# Side-chain swaps in a nanobody against an AbiEi family antitoxin

The site on this target, a type IV toxin-antitoxin system AbiEi family antitoxin domain-containing protein, mixes hydrophobic side chains with charges of both signs and exposed backbone. A binder had to cover the hydrophobic parts while satisfying their polar neighbours. Nothing was measured: all structures and outcomes came from computational prediction.

Target sequence: MNVERGLYVQSNAWEDDFYLLQQKYGRGIYSHDTALYLLGYSDRTPARYTMTFPKGYNAPSLKQEDLIVKRVILENYNFGIIKIQSPSGNPICVYDLERTLCDILRGSGSDIQIVGAAMKRYAASKDKDIHKLMQYAEQLRVKPKVLRYMEILL

Starting nanobody: QVQLVESGGGLVQAGGSLRLSCAASGFTLGFDPAYWYRQAPGKEREWVAAIIGAGGNTRYADSVKGRFTISRDNAKNTVYLQMNSLKPEDTAVYYCNVQSRYGSSDQYNYWGQGTQVTVSA

Predicted structure:
Amino acid sequence: MNVERGLYVQSNAWEDDFYLLQQKYGRGIYSHDTALYLLGYSDRTPARYTMTFPKGYNAPSLKQEDLIVKRVILENYNFGIIKIQSPSGNPICVYDLERTLCDILRGSGSDIQIVGAAMKRYAASKDKDIHKLMQYAEQLRVKPKVLRYMEILL
Amino acid sequence: QVQLVESGGGLVQAGGSLRLSCAASGFTLGFDPAYWYRQAPGKEREWVAAIIGAGGNTRYADSVKGRFTISRDNAKNTVYLQMNSLKPEDTAVYYCNVQSRYGSSDQYNYWGQGTQVTVSA
């Protein structure tokens, strides 16, 4: 059992959907509402997992998965990736909190109640990194949306 | 300094109960995902339980389901593991783990030093 930063693959890995799905699709990073859940910023267990892939990634079996698939250019794929534990204790890759807060605002965005709750919790947190959040927001072109939340909540 | 300190271990007869505590200092637990692991002599460390988010989303290893309950009390900055109906196979050092961003952008896992639980037949 090999560990990065104190994370261990468990004997239950064969039944851990988060772990197995990412082993099958190694370029997929858990994102959006799924990342919020995994990071403890949403109490809703996602009905469908969201993964983000680099633009141009093509796996024919991916269309058969019950997944929400996002694709981004490589420049936007490569930042904010962290390794954490799944709810069953196995190592998985997910986007960090600041990246995730930006992801859930892109396009039509995630459910407004989910976004609002996550932003409120983030603003109240002593662990927030506003500089990092704004840097990611600019890169992902959601800076005005992020500023609106931060202006009201801070 | 970030520190996690487990307590509440000890010797107990089979069928008994113990409550483990994991007190965090140097940072606020908030709703950071928290985990209990255990390691018996000669075995690999194994995951036991997790608590994720504010709503008490909890998960348990099959071997402890129905007997153990993980919880947290943010006012006391503490995660708990209530262990009921203990069996000799539960004998191990129990470790608290918290997935927290505090103190380092590249450090997401903090471990306590462990507390011994010994269950006699």
């Amino acid at each position: 059992m090999n560990v990065e930063r104190g994370l261990y693959v468990q004997s239950n890995a064969w039944e851990d959907d988060f772990y197995l799905l990412q082993q099958k699709y190694g370029r997929g990073i858990y994102s959006h509402d799924t990342a919020l859940y995994l990071l403890g910023y949403s109490d809703r267990t996602p009905a469908r997992y969201t993964m983000t892939f680099p633009k141009g990634y093509n796996a024919p079996s991916l269309k058969q998965e019950d997944l929400i698939v996002k694709r981004v250019i490589l420049e936007n794929y490569n930042f904010g990736i962290i390794k954490i534990q799944s709810p069953s204790g196995n190592p998985i890759c997910v986007y960090d909190l600041e990246r995730t807060l930006c992801d859930i605002l892109r396009g039509s965005g995630s459910d407004i109640q989910i976004v609002g709750a996550a932003m409120k919790r983030y603003a109240a947190s002593k662990d927030k990194d506003i500089h990092k959040l704004m840097q990611y927001a600019e890169q992902l072109r959601v800076k005005p949306k992020v500023l609106r939340y931060m202006e009201i909540l801070l | 300094q970030v520190q996690l300190v487990e307590s509440g271990g000890g010797l107990v007869q089979a069928g008994g109960s113990l409550r483990l505590s994991c007190a965090a200092s140097g940072f606020t637990l908030g709703f950071d995902p928290a985990y209990w692991y255990r390691q018996a002599p000669g075995k690999e460390r194994e995951w036991v339980a997790a608590i994720i988010g504010a709503g008490g989303n909890t998960r348990y290893a099959d071997s402890v389901k129905g007997r153990f309950t993980i919880s947290r009390d943010n006012a006391k900055n503490t995660v708990y593991l209530q262990m009921n109906s203990l069996k000799p196979e539960d004998t191990a050092v129990y470790y608290c783990n918290v997935q927290s961003r505090y103190g380092s952008s590249d450090q997401y896992n903090y471990w306590g030093q462990g507390t011994q639980v010994t269950v006699s037949a």

Every swap was made in the nanobody. Numbering is sequential along each chain and follows no antibody scheme.

## 1. Positions 33 and 101

Swapping proline 33 to leucine and arginine 101 to glutamine had a strongly negative predicted effect. Pro33 in CDR1 had rested against target Leu39, while Arg101 in CDR3 had lain along target Leu97 and formed a salt bridge with its neighbour Glu98. The variant could not be placed reliably, perhaps because it lost proline's rigidity or arginine's charge.

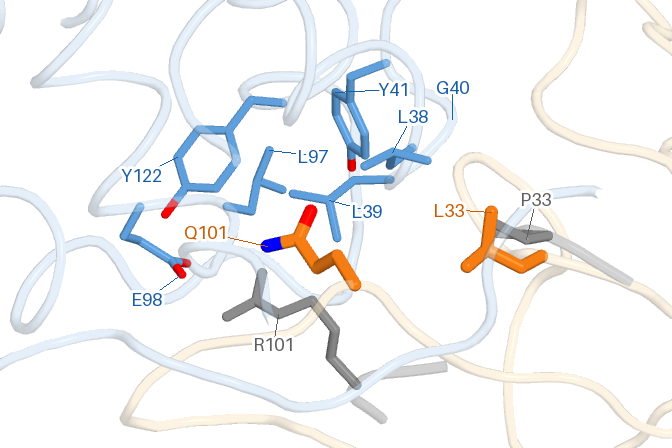
Proline 33 to leucine and arginine 101 to glutamine near target Leu39, Leu97 and Glu98, with old side chains gray, new ones orange and target residues blue. Only one of the repeated predictions is pictured each time, with dashes for its possible hydrogen bonds; some don't hold up in repeat predictions, and the text doesn't count them.

## 2. Positions 30 and 107

With glycine 30 to threonine and glutamine 107 to isoleucine, the variant scored far below the starting design. Gly30 in CDR1 had made no steady contact, and Gln107 in CDR3 had only grazed target Arg5. These contacts did not explain why the binding mode became uncertain.

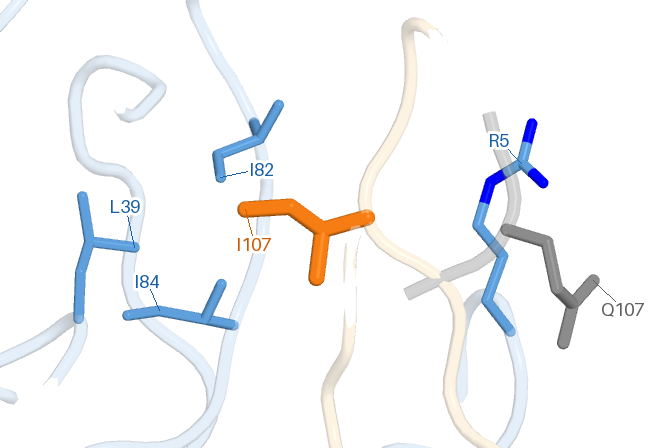
Glutamine 107 to isoleucine, with target Arg5, Leu39, Ile82 and Ile84.

## 3. Positions 53 and 108

The predicted effect of glycine 53 to tyrosine with tyrosine 108 to tryptophan was sharply negative. Gly53 in CDR2 had skimmed target Gly40 and Asp43, and Tyr108 in CDR3 had leaned on target Ile82. Both swaps added bulk, so crowding may explain why no dependable complex emerged.

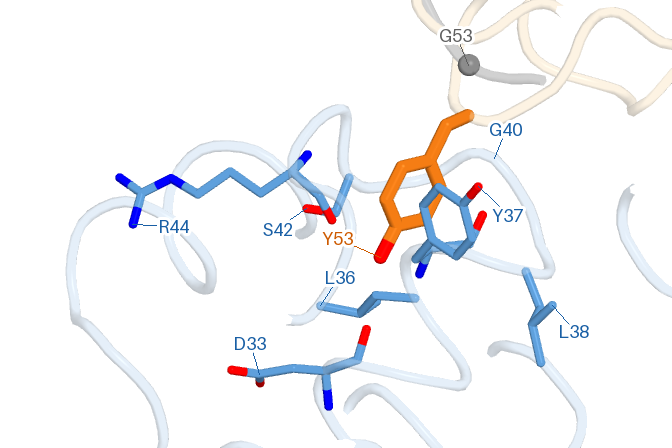
Glycine 53 to tyrosine, with target Tyr37, Leu38 and Gly40.

## 4. Positions 31 and 106

Phenylalanine 31 to lysine, paired with aspartate 106 to alanine, scored well below the start. Phe31 in CDR1 had lain against target Arg121, where lysine would bring like charges together. Alanine could not keep the salt bridge from CDR3 to target Arg5. Either change might have unsettled the pose.

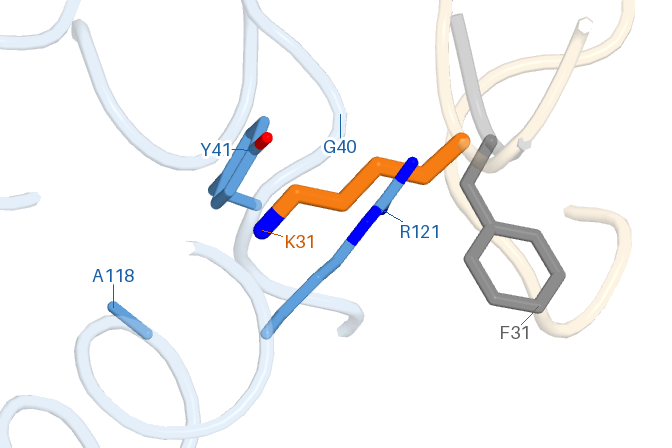
Phenylalanine 31 to lysine, with target Gly40 and Arg121.

## 5. Positions 59 and 97

A large negative effect was predicted for arginine 59 to tyrosine with asparagine 97 to lysine. Arg59 in CDR2 had covered target Pro87 and hydrogen-bonded to the adjacent Ser88, while Asn97 in CDR3 had bonded to target Gln85. The replacements may have been unable to reproduce those bonds, and the variant's placement was unclear.

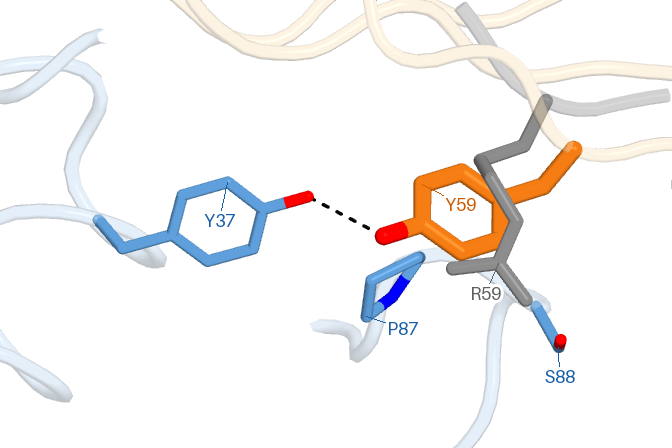
Arginine 59 to tyrosine, with target Tyr37, Pro87 and Ser88.

## 6. Positions 31 and 55

The variant carrying phenylalanine 31 to glutamine and glycine 55 to arginine scored far below the start. Glutamine removed the ring beside target Arg121. Gly55 in CDR2 had bonded to target Asp43 through its backbone, possibly in a conformation that suited arginine poorly despite the complementary charge. No reliable structure of the complex was available to check this.

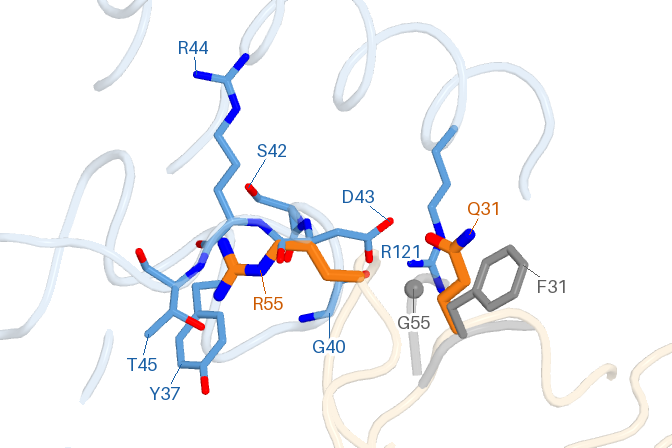
Phenylalanine 31 to glutamine and glycine 55 to arginine, with target Gly40, Asp43 and Arg121.

## 7. Positions 53 and 109

Combining glycine 53 to tyrosine with asparagine 109 to tryptophan gave a strongly negative predicted effect. Asn109 in CDR3 had touched target Leu7 and hydrogen-bonded to target Gln85, a role that a bulky indole would probably fill badly. Tyr53 had now appeared in two poorly defined complexes, though never alone.

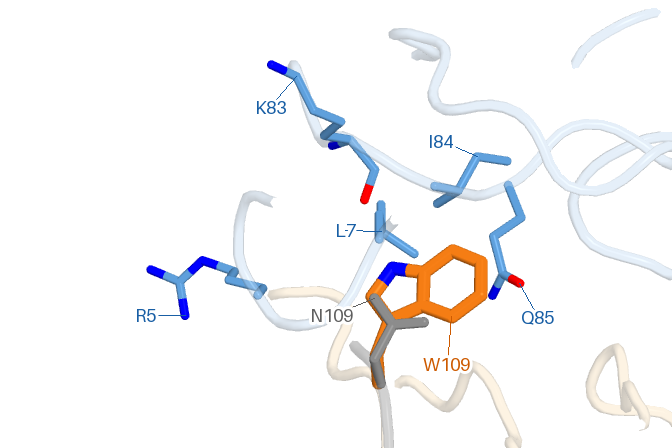
Asparagine 109 to tryptophan, with target Leu7, Ile84 and Gln85.

## 8. Positions 99 and 107

Glutamine 99 to aspartate with glutamine 107 to glycine fell far below the starting design. Gln99 in CDR3 had lain against target Ile84 and bonded to the backbone of target Gln85. Aspartate is shorter, charged and lacks a side-chain hydrogen-bond donor, while glycine may have loosened the loop. The pose remained unresolved.

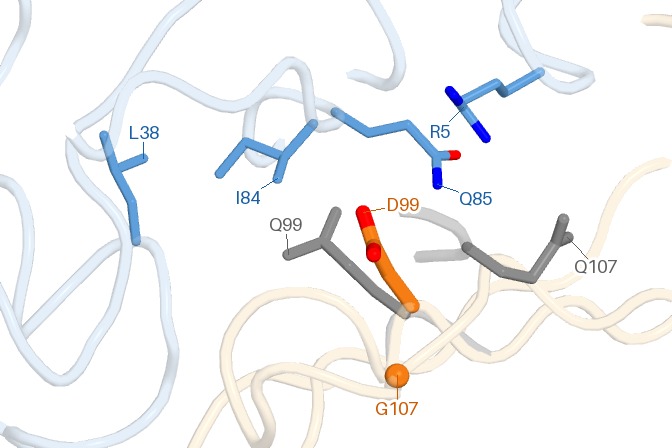
Glutamine 99 to aspartate and glutamine 107 to glycine, with target Arg5, Ile84 and Gln85.

## 9. Positions 57 and 99

For asparagine 57 to arginine with glutamine 99 to lysine, the predicted effect was negative. Asn57 in CDR2 had hydrogen-bonded to target Tyr37 and Thr45, and arginine may have been too long to do so. Lysine would bring a charge beside hydrophobic target Ile84. This variant also lacked a trustworthy placement.

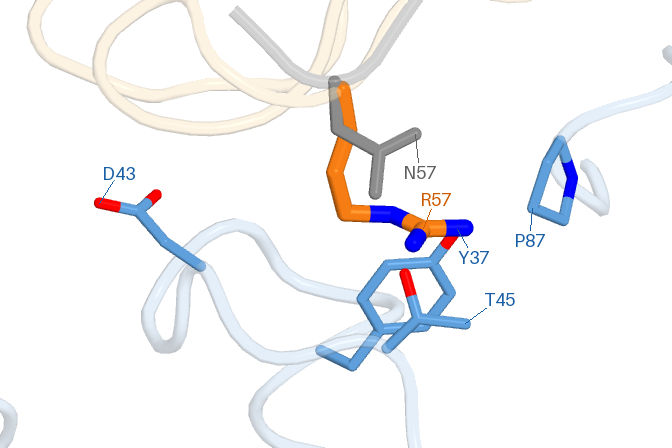
Asparagine 57 to arginine, with target Tyr37, Asp43 and Thr45.

## 10. Positions 31 and 56

Phenylalanine 31 to threonine with glycine 56 to threonine scored above the start and became the best design so far. Where the ring had simply rested on target Arg121, Thr31 hydrogen-bonded to that residue and to the backbone of target Gly40. A short hydroxyl side chain may fit here better than the longer lysine or glutamine tried earlier.

Position 56 in CDR2 made no steady contact before or after, although an indirect contribution remained possible. Elsewhere, binder Asp32 gained a salt bridge with target Arg121, binder Ile52 met target Tyr37, and framework Trp111 formed a backbone-to-backbone bond with target Asn2. Both threonines were carried forward.

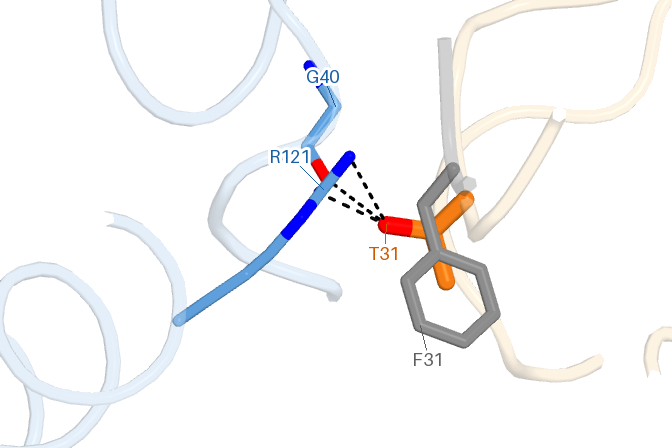
Phenylalanine 31 to threonine, with target Gly40 and Arg121.

## 11. Positions 54 and 105

Alanine 54 to phenylalanine with serine 105 to arginine scored far below the best design so far. Ala54 in CDR2 had bonded through its backbone to target Asp43, and Ser105 in CDR3 had brushed target Lys132. The ring may have displaced that backbone, or the arginine may have repelled the lysine, leaving the pose uncertain.

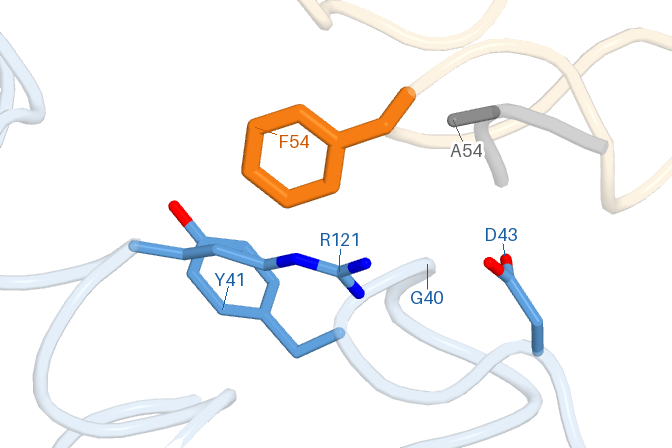
Alanine 54 to phenylalanine, with target Gly40, Asp43 and Arg121.

## 12. Positions 31 and 57

Reverting threonine 31 to phenylalanine while swapping asparagine 57 to tyrosine had a large negative predicted effect. The reversion removed the hydroxyl that had bonded to target Gly40 and Arg121. Tyrosine, like arginine earlier, may have been too large for asparagine's place between target Tyr37 and Thr45. No convincing complex was obtained.

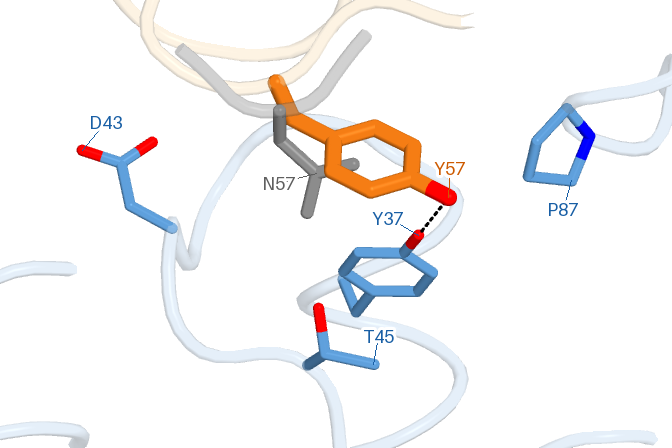
Asparagine 57 to tyrosine, with target Tyr37, Asp43 and Thr45.

## 13. Positions 33 and 54

The predicted effect was heavily negative for proline 33 to tryptophan with alanine 54 to phenylalanine. Pro33 had nestled against target Leu39 and Gly40, and Ala54 had bonded to target Asp43. Large rings probably held the nanobody away from this stretch, which would account for its ill-defined position.

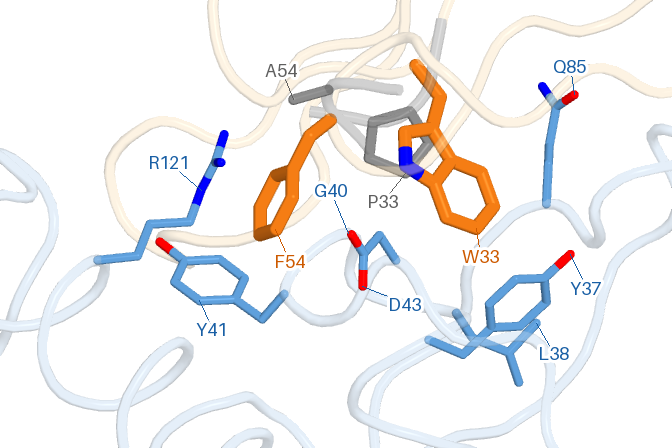
Proline 33 to tryptophan and alanine 54 to phenylalanine, with target Leu38, Gly40 and Asp43.

## 14. Positions 33 and 99

Proline 33 to tryptophan, together with glutamine 99 to aspartate, scored far below the best design so far. These swaps replaced the compact ring at target Leu39 and the neutral amide at target Ile84 and Gln85, and the pose was again doubtful. Each had fared badly in another pairing, which cast suspicion on both without isolating either.

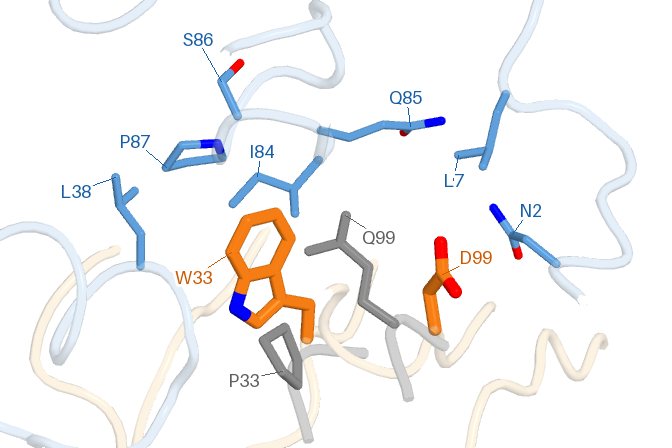
Proline 33 to tryptophan and glutamine 99 to aspartate, with target Leu38, Ile84 and Gln85.

## 15. Positions 30 and 108

Glycine 30 to glutamate with tyrosine 108 to glutamine had a positive predicted effect, and both swaps were kept. Gly30 had offered no steady contact, whereas Glu30 formed a salt bridge with target Arg121. That bridge, which the earlier threonine could not have made, plausibly helped.

Tyr108 had already lost its hold on target Ile82, and Gln108 made no steady contact either, so its contribution was unknown. Binder Gln107 now rested against target Leu39, although binder Asp106 came near the like charge of target Asp96.

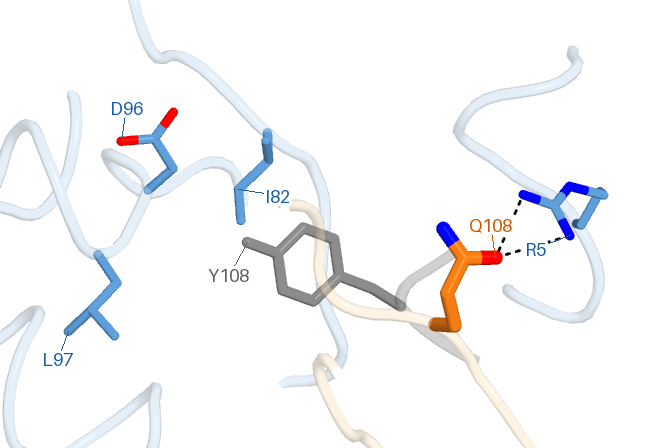
Tyrosine 108 to glutamine, with target Arg5, Ile82, Asp96 and Leu97.

## 16. Positions 52 and 103

With isoleucine 52 to methionine and glycine 103 to asparagine, the variant scored above the best design so far and replaced it. Met52 in CDR2 kept isoleucine's contacts with target Tyr37 and Pro87 and also reached target Leu38. Its longer, flexible chain may have filled this hydrophobic patch better. Asn103 in CDR3 retained glycine's backbone bond to target Asp127, and the two swaps were not tested separately.

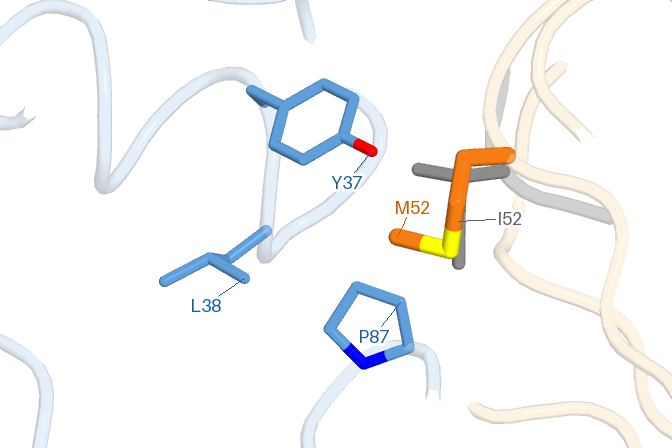
Isoleucine 52 to methionine, with target Tyr37, Leu38 and Pro87.

## What the predictions favored

Variant 16 was the best overall, scoring far above the start with a confidently modelled interface. It carried Glu30, Thr31, Met52, Thr56, Asn103 and Gln108.

Final nanobody: QVQLVESGGGLVQAGGSLRLSCAASGFTLETDPAYWYRQAPGKEREWVAAIMGAGTNTRYADSVKGRFTISRDNAKNTVYLQMNSLKPEDTAVYYCNVQSRYNSSDQQNYWGQGTQVTVSA

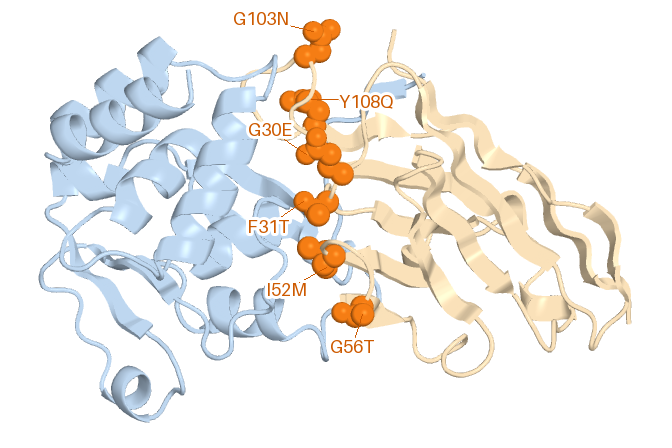
The final complex, with the target pale blue, the nanobody pale orange and side chains that differ from the start as orange spheres.

The predictions favored acids at binder positions 30 and 32 and a short hydroxyl at 31, all engaging target Arg121. They also favored compact Pro33 against target Leu39 and Gly40, and a flexible hydrophobic chain at 52 across target Tyr37, Leu38 and Pro87.

Target Gln85 was the polar hub, bonded by binder Tyr35, Tyr37, Asn97, Gln99 and Asn109, so neutral hydrogen-bonding groups appeared to suit it. Binder Asn57 supplied a small amide for target Tyr37 and Thr45, and framework Trp47 laid a broad ring over target Gln10, Ser88 and Gly89. Binder Arg59 and Arg101 combined nonpolar contact with salt bridges to target Asp17 and Glu98, respectively.

The predictions disfavored variants that added bulk at binder positions 33, 53–55, 57 or 109, put a charge at 97 or 99, or removed either of those arginines. Because swaps always came in pairs, these preferences remained inferences about predicted binding.